# A nanobody against a helical face of a nucleotidyltransferase domain protein

A glutamate projects from a helix near the target's N-terminus, with an arginine on one side of it and a lysine on the other. The target is a nucleotidyltransferase domain-containing protein from Xanthomonadaceae, and the binder is a nanobody. Every structure and binding effect described here comes from computation, with nothing measured.

Target sequence: MALQIERFRPGIAELCRKYRVSRLDLFGSSVGDDFDLRRSDLDFLVDFVDTGPEGAADRYFGLQESLQGLMGRPVDLVVRRAIHNPYFLDSAERQHLNLYAA

Starting nanobody: QVQLQESGGGLVQAGGSLRLSCTTSGLDDDILSLSWFRQAPGEEREFVGAIWGLTGSTDYADSVKGRFTISRDNAKNTFYLQMNSLKTEDTAVYYCAAGRIGYVWSPENYDYWGQGTQVTVSS

Computed backbone of the complex, before any changes:
């Protein structure tokens, strides 16, 4: 049975407020016409409001752990600003679903 | 230490309304999911609805959507379940629960529970 992402949006918004996220997208194989969260690990692209090194690990791992709890499955969290491979970024941007924007 | 206490349960006729309260204490910054569950005799605890602490967003079980409303009064450290258009099928012990943000529809998400309050809906 496919999970409906809309049911998770309120919890995602709560986490994005808690961890000061400016944008969160679902990308890669998790995105498609028949959205089924049970079929694969979830891949998220994230932009944080705070970009400095202070507290960065707490923001990243705190958000990742909390998203795993919310979604009930493993989560890969990729910081958009850390992507240096333009082909990877282009691919991720083509298959994405925006879940939160501040 | 986190503590939750329900109040407001009782006997009500079908079609009537009832308001439950959950008074909370000791909630820290990580306790952001507040919910109501219910349990009828011989049944498992069933999700009724939830409210998120920072955004105030809510979600409800399909069986109560449109009839039940959750709200929060932060000044009183209390959140509420307003139950309208009650049906005999709503008869249950109602529990409030608190936990970190997680899979809010499952009782396993919640570390803290109240003692429960009985709601009985008569025909």
């Amino acid at each position: 049975m496919a999970l409906q992402i809309e049911r998770f949006r309120p919890g995602i918004a709560e986490l994005c407020r808690k961890y000061r996220v400016s944008r969160l997208d679902l990308f890669g194989s998790s995105v498609g016409d028949d959205f089924d969260l049970r079929r694969s690990d979830l891949d998220f692209l994230v932009d944080f409001v705070d970009t400095g090194p202070e507290g960065a690990a707490d923001r990243y791992f705190g958000l990742q752990e909390s998203l795993q709890g919310l979604m009930g499955r493993p989560v890969d969290l990729v910081v958009r600003r850390a992507i240096h491979n333009p082909y990877f970024l282009d691919s991720a941007e083509r298959q994405h679903l925006n879940l939160y924007a501040a | 230490q986190v503590q939750l206490q329900e109040s407001g349960g009782g006997l009500v006729q079908a079609g009537g309304s009832l308001r439950l309260s959950c008074t909370t204490s000791g909630l820290d910054d990580d306790i952001l999911s507040l919910s109501w569950f219910r349990q009828a005799p011989g049944e498992e605890r069933e999700f009724v609805g939830a409210i998120w602490g920072l955004t105030g967003s809510t979600d409800y079980a399909d069986s109560v959507k449109g009839r039940f409303t959750i709200s929060r009064d932060n000044a009183k450290n209390t959140f509420y379940l307003q139950m309208n258009s009650l049906k005999t099928e709503d008869t249950a012990v109602y529990y409030c629960a608190a936990g970190r943000i997680g899979y809010v529809w499952s009782p396993e998400n919640y570390d803290y529970w109240g003692q429960g309050t009985q709601v009985t809906v008569s025909s």

Numbering runs sequentially along each chain and follows no antibody scheme. The glutamate is target Glu14, which takes hydrogen bonds from the nanobody's CDR2 loop. Each candidate is built from the best design so far, the incumbent, and compared with it.

## Charged and polar contacts along the helix

The first candidate changes nanobody Asp30 to Asn and Asp59 to Leu, and it underperforms in silico. Asp30 in CDR1 forms a salt bridge with target Lys18, and Asp59 in CDR2 forms another with Arg7. Both replacements are neutral, and the candidate cannot be placed reliably on the target. Lost charge pairing is a plausible cause, though the share of each mutation is unknown.

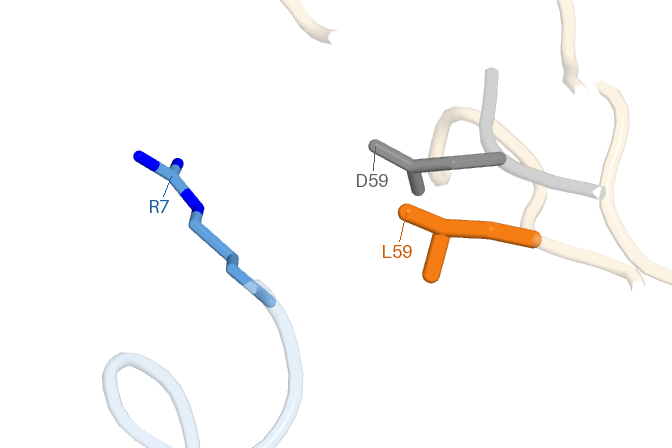
Asp59 to Leu beside target Arg7, with the old side chain gray, the new one orange and target residues blue. Dashes in these pictures mark polar contacts in a single prediction; only those that persist from model to model count as bonds in the text.

Thr55 to Ser is predicted to diminish binding. This CDR2 threonine rests against target Ala13 and Glu14 and hydrogen-bonds to Glu14 through both backbone and side chain. Serine keeps the hydroxyl but lacks the methyl, which may supply useful packing. The modelled complex is too uncertain to confirm this.

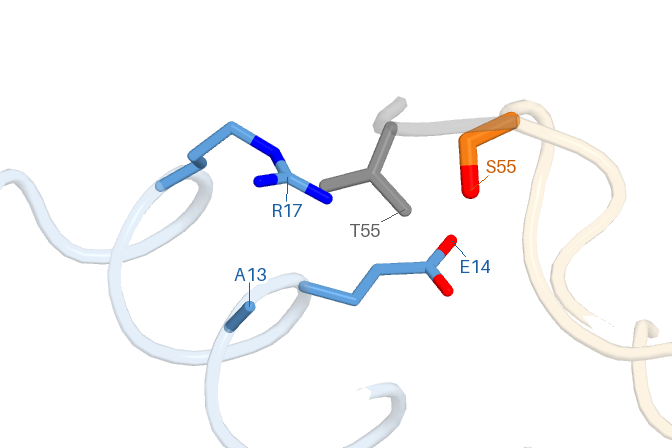
Thr55 to Ser with target Ala13, Glu14 and Arg17.

With Leu32 to Glu, predicted affinity falls. The CDR1 leucine only grazes target Glu14 and Lys18, and no dependable arrangement emerges for its replacement. A carboxylate here could pair with the lysine, but it would also approach Glu14, and repulsion may outweigh the attraction.

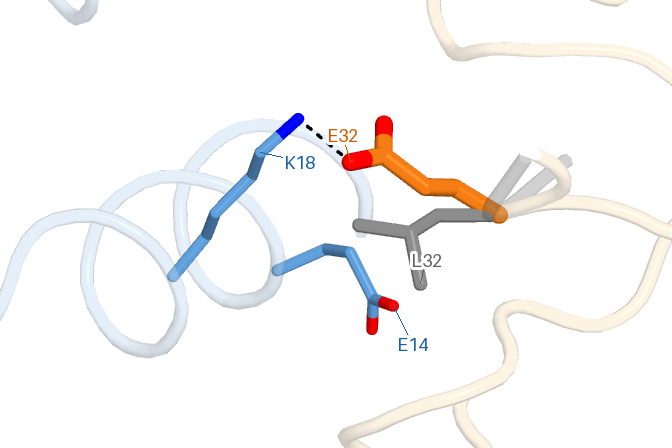
Leu32 to Glu near target Glu14 and Lys18.

Combining Leu54 to Asn with Ile101 to Val gives a predicted loss. Leu54 in CDR2 lies across target Glu14, Arg17 and Lys18, whose long side chains offer nonpolar surface beneath their charged tips. Ile101 in CDR3 contacts Glu14 and Leu15. The new contacts are unresolved, but both mutations remove hydrocarbon, so either could loosen the fit.

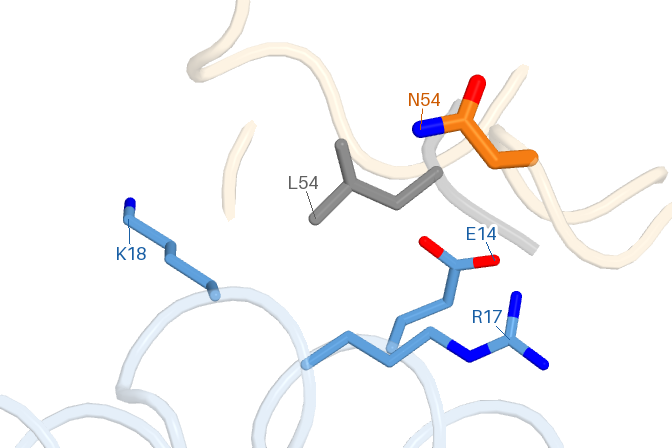
Leu54 to Asn against target Glu14, Arg17 and Lys18.

## CDR2 over the proline and glycine

Trp52 to Ser underperforms badly in silico. The CDR2 tryptophan covers target Pro10, Gly11 and Glu14. Because glycine has no side chain, it leaves a shallow patch on the helix that suits a flat ring. Serine is probably too small to cover it, and the binding position becomes uncertain.

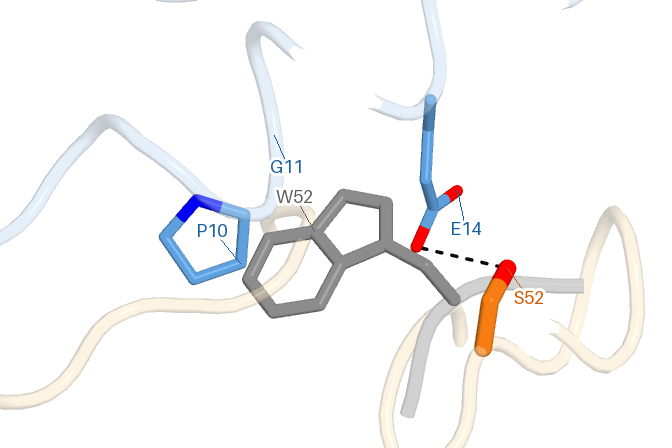
Trp52 to Ser over target Pro10, Gly11 and Glu14.

Trp52 to Phe is predicted to boost binding greatly. The phenyl ring covers the same target residues as the indole, while its surroundings shift. Nanobody Leu32 settles against Glu14, Ser57 reaches Pro10 and Ile101 reaches Leu70, although Tyr103 leaves Phe8. The smaller ring seems to preserve the flat contact while letting the loops sit closer. This candidate becomes the incumbent, carrying Phe52 forward.

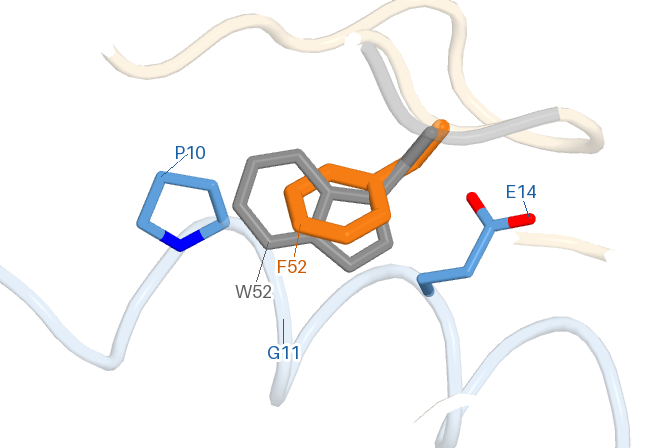
Trp52 to Phe over target Pro10, Gly11 and Glu14.

The next candidate pairs Gly53 to Leu with Leu54 to Ile, and predicted affinity falls. Both positions keep their backbone hydrogen bonds to target Glu14, and Ile54 meets the same residues as leucine. Farther away, nanobody Asp59 fits less closely against Arg7, and Trp105 loses target Leu70. The pair may tilt the nanobody a little, but the local contacts do not explain the result.

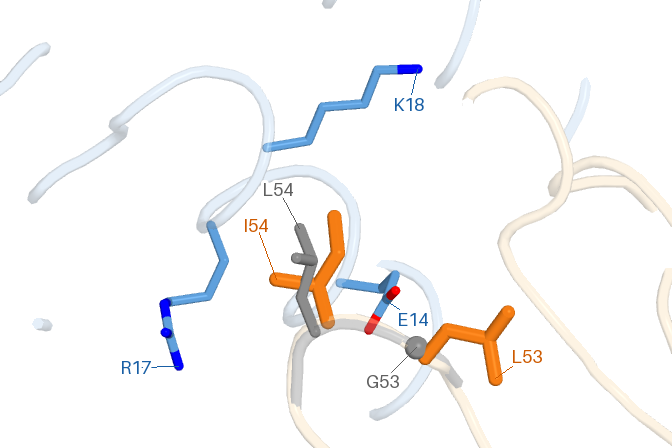
Gly53 to Leu and Leu54 to Ile with target Glu14, Arg17 and Lys18.

Gly53 to Leu together with Ile101 to Ser leaves predicted affinity about level. Leu53 again keeps the backbone bond to target Glu14, while Ser101 gives up the isoleucine's contacts with Glu14, Leu15 and Leu70. Nanobody Tyr103 moves against Leu70, but packing is lost between Leu32 and target Lys18, Ser57 and Pro10, and Asp59 and Arg7. The contacts do not explain the even result, though it suggests that Ile101 is not indispensable. The incumbent stays.

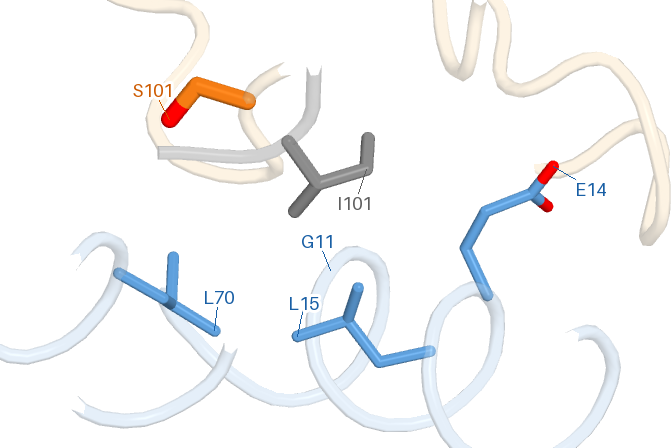
Ile101 to Ser facing target Gly11, Glu14, Leu15 and Leu70.

## The loops across both helices

Leu32 to Phe with Ser57 to Ala brings a large predicted loss. Ala57 still touches target Pro10. Where Leu32 meets Glu14 and Lys18, Phe32 reaches across Gly11, Glu14, Leu15 and Leu70. Nanobody Ile101 loses Glu14 and Leu70 and meets Ser66, and the salt bridge from Asp30 to target Lys18 disappears. New packing by nanobody Thr55 on Glu14 and Tyr103 on Phe8 does not compensate. The ring may be crowding its neighbours, although the paired mutations leave the cause open.

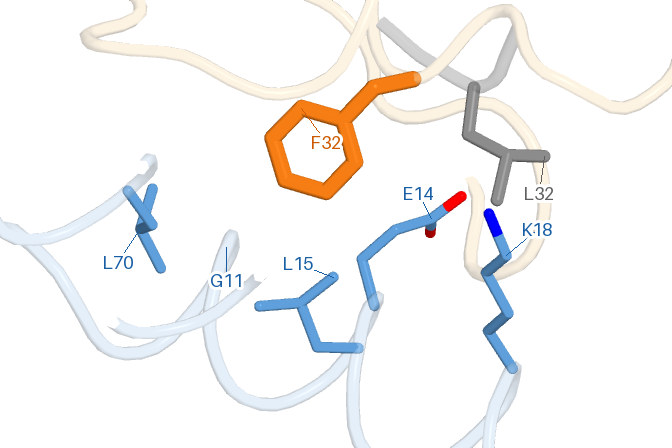
Leu32 to Phe among target Gly11, Glu14, Leu15, Lys18 and Leu70.

Predicted affinity falls sharply with Asp59 to Trp and Trp105 to Tyr. In the incumbent, Asp59 pairs with target Arg7, while Trp105 in CDR3 spans Arg7, Phe8 and Leu70. The candidate has no trustworthy bound structure. Removing the charge and shrinking the ring could each weaken the hold around Arg7.

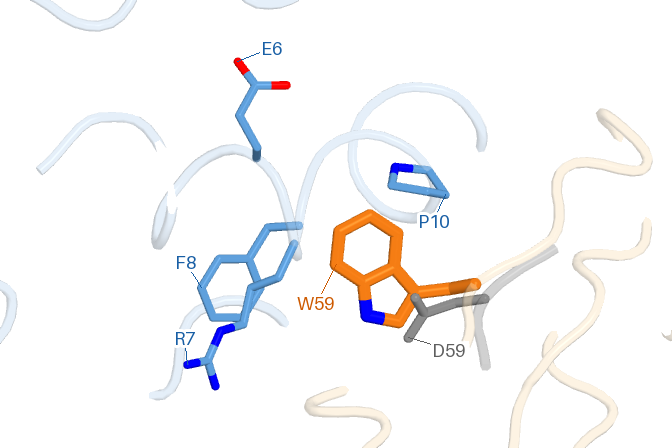
Asp59 to Trp near target Arg7, Phe8 and Pro10.

Leu54 to Pro plus Gly102 to His is predicted to diminish binding severely. Proline lacks the amide hydrogen that a backbone bond to target Glu14 would need, and it has less reach toward Arg17 and Lys18. Histidine adds bulk where CDR3 Gly102 skims target Gly69 and Leu70. With the complex poorly defined, either explanation remains possible.

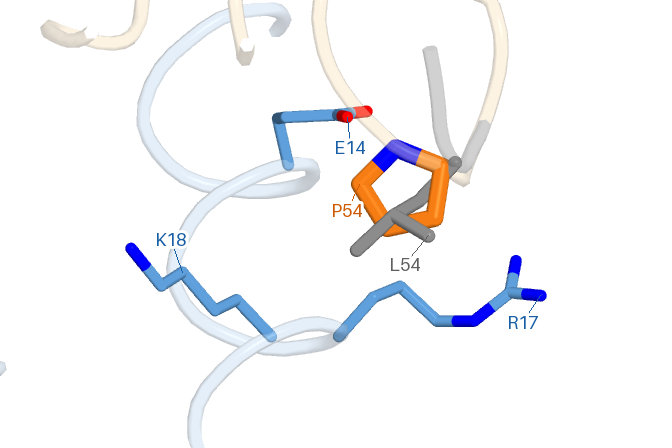
Leu54 to Pro, overlaid on the incumbent's pose, with target Glu14, Arg17 and Lys18.

The candidate carrying Ile101 to Trp and Tyr103 to Leu underperforms by a wide margin in silico. Ile101 sits among target Glu14, Leu15 and Leu70, and Tyr103 makes a backbone-to-backbone hydrogen bond with Gly69. Where the mutant loop lies is unclear. Tryptophan may be too bulky for a position that can accept serine, or losing the tyrosine may unsettle CDR3.

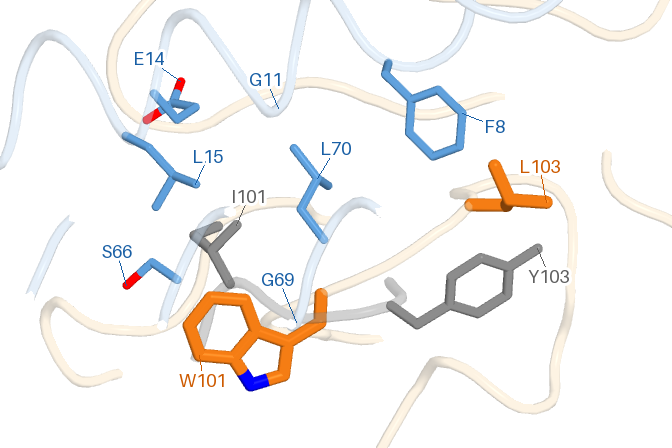
Ile101 to Trp and Tyr103 to Leu with target Phe8, Glu14, Leu15, Gly69 and Leu70.

## The CDR2 turn around the glutamate

Thr55 to Ser returns, now alongside Phe52, and gives a large predicted loss. This time the contacts can be read. Serine keeps the backbone and side-chain hydrogen bonds to target Glu14 but loses the threonine's packing against Ala13 and Arg17. Since this is the only mutation, the methyl group appears to matter even when the hydrogen bonding survives.

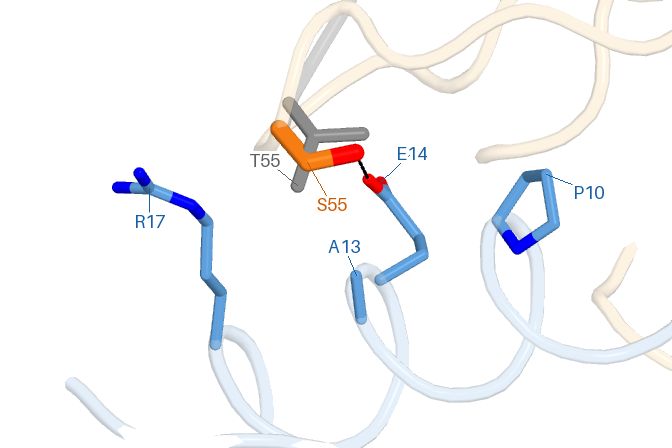
Thr55 to Ser with target Pro10, Ala13, Glu14 and Arg17.

With Phe52 to Gln and Ser57 to Thr, predicted affinity drops steeply. Both original residues touch target Pro10, and Phe52 also covers Gly11 and Glu14. The candidate finds no convincing placement. Replacing a flat ring with a flexible polar chain echoes the result with Ser52, although Thr57 may contribute.

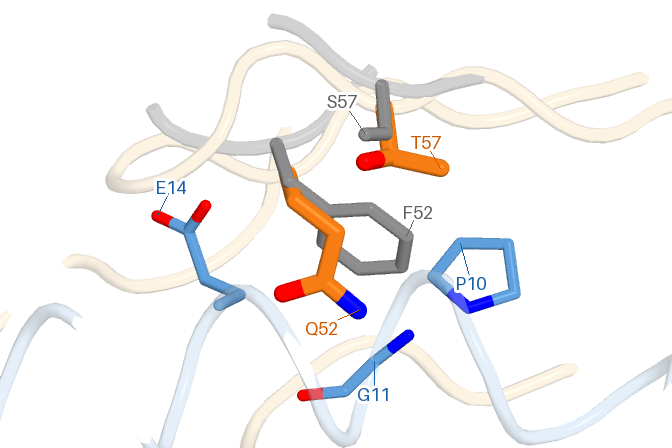
Phe52 to Gln and Ser57 to Thr, overlaid on the incumbent's pose, with target Pro10, Gly11 and Glu14.

Leu54 to Gln combined with Gly56 to Arg strongly underperforms in silico. Glutamine puts a polar group where leucine lies along target Glu14, Arg17 and Lys18. Gly56 scarcely reaches Glu14, but its flexibility may help the loop turn. Either change could disturb CDR2, and the model is too uncertain to show whether the arginine finds a partner.

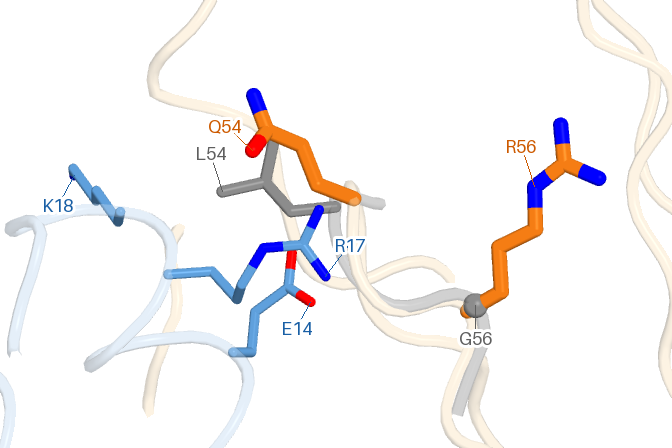
Leu54 to Gln and Gly56 to Arg, overlaid on the incumbent's pose, with target Glu14, Arg17 and Lys18.

Leu54 to Ile with Ser57 to Leu yields a predicted gain. Ile54 retains the backbone bond to target Glu14 and the packing along Glu14, Arg17 and Lys18. Leu57 meets Pro10 as serine did, and nanobody Thr55 gains packing against Glu14. More hydrocarbon against the proline is a reasonable explanation, especially as Ile54 brought no gain when paired with Leu53, but neither mutation is tested alone. Both pass into the new incumbent.

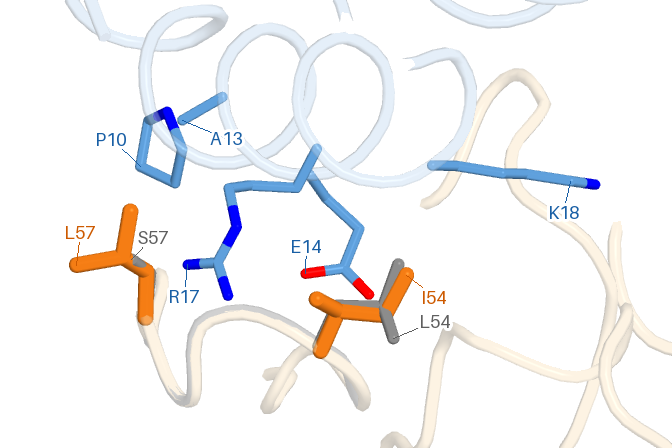
Leu54 to Ile and Ser57 to Leu with target Pro10, Ala13, Glu14, Arg17 and Lys18.

## The aromatic residues of CDR3

Tyr103 to Trp is predicted to diminish binding markedly. The larger ring contacts target Phe8, Met71 and Gly72, but the backbone hydrogen bond to Gly69 is gone, and nanobody Trp105 loses target Leu70. The indole appears to win its new contacts by pulling CDR3 out of a better position.

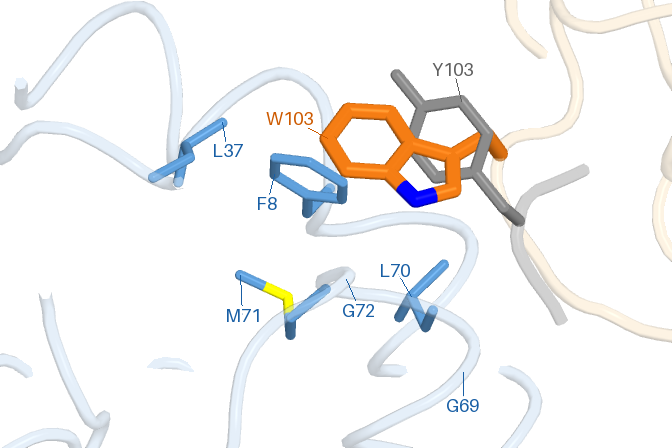
Tyr103 to Trp near target Phe8, Gly69, Leu70, Met71 and Gly72.

Changing Thr58 to Val and Trp105 to Phe produces a heavy predicted loss. Position 58 in CDR2 only brushes target Pro10 with either side chain. Phe105 keeps Arg7 but no longer reaches Phe8 or Leu70. The smaller ring is the likelier cause, though it is not tested separately.

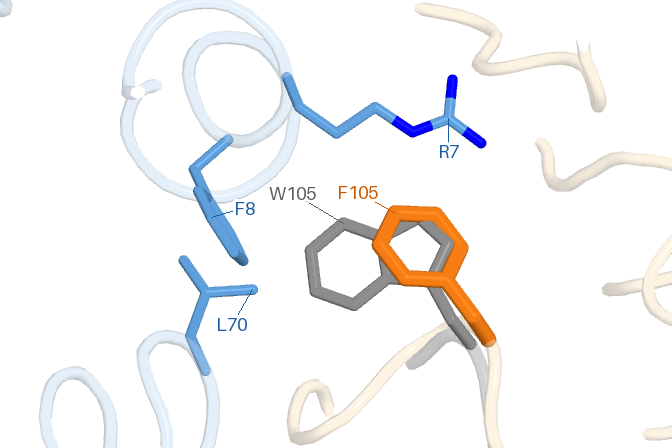
Trp105 to Phe with target Arg7, Phe8 and Leu70.

## The interface as a whole

The best design carries Trp52 to Phe, Leu54 to Ile and Ser57 to Leu. It greatly outperforms the starting nanobody in silico, and its interface is modelled with confidence.

Final nanobody: QVQLQESGGGLVQAGGSLRLSCTTSGLDDDILSLSWFRQAPGEEREFVGAIFGITGLTDYADSVKGRFTISRDNAKNTFYLQMNSLKTEDTAVYYCAAGRIGYVWSPENYDYWGQGTQVTVSS

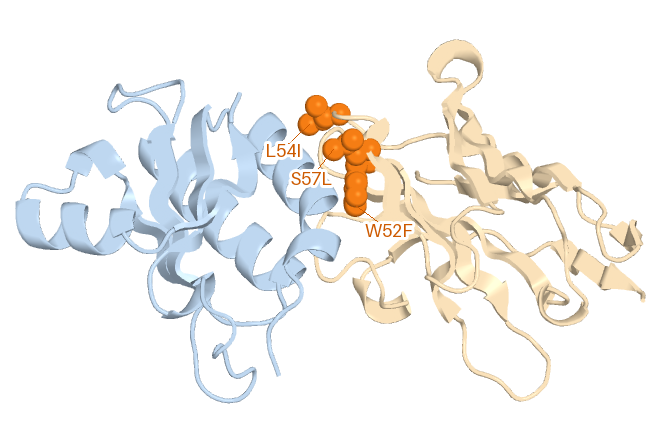
The final complex, with the target pale blue, the nanobody pale orange and side chains that differ from the start as orange spheres.

The predictions favor a CDR2 that wraps target Glu14 in backbone hydrogen bonds from positions 53 to 55 and surrounds it with close packing. Position 52 does best with a compact aromatic ring over Pro10 and Gly11, and position 55 with threonine, which supplies both hydroxyl and methyl. Branched hydrocarbon chains suit position 54 along Arg17 and Lys18 and position 57 against Pro10.

At the edges, the predictions favor keeping Asp30 and Asp59 opposite target Lys18 and Arg7, with leucine at position 32. In CDR3 they favor Tyr103, with its backbone bond to Gly69, and Trp105, which reaches from Arg7 and Phe8 to Leu70. Ile101 appears less essential.

The changes to avoid are polar residues at 52 or 54, proline at 54, serine at 55, an acid at 32, bulkier side chains at 32, 101 or 103, and a smaller ring at 105. Much of this rests on paired mutations, so the firmest predicted preferences are those tested singly: Phe52, Thr55, Tyr103 and leucine over glutamate at 32.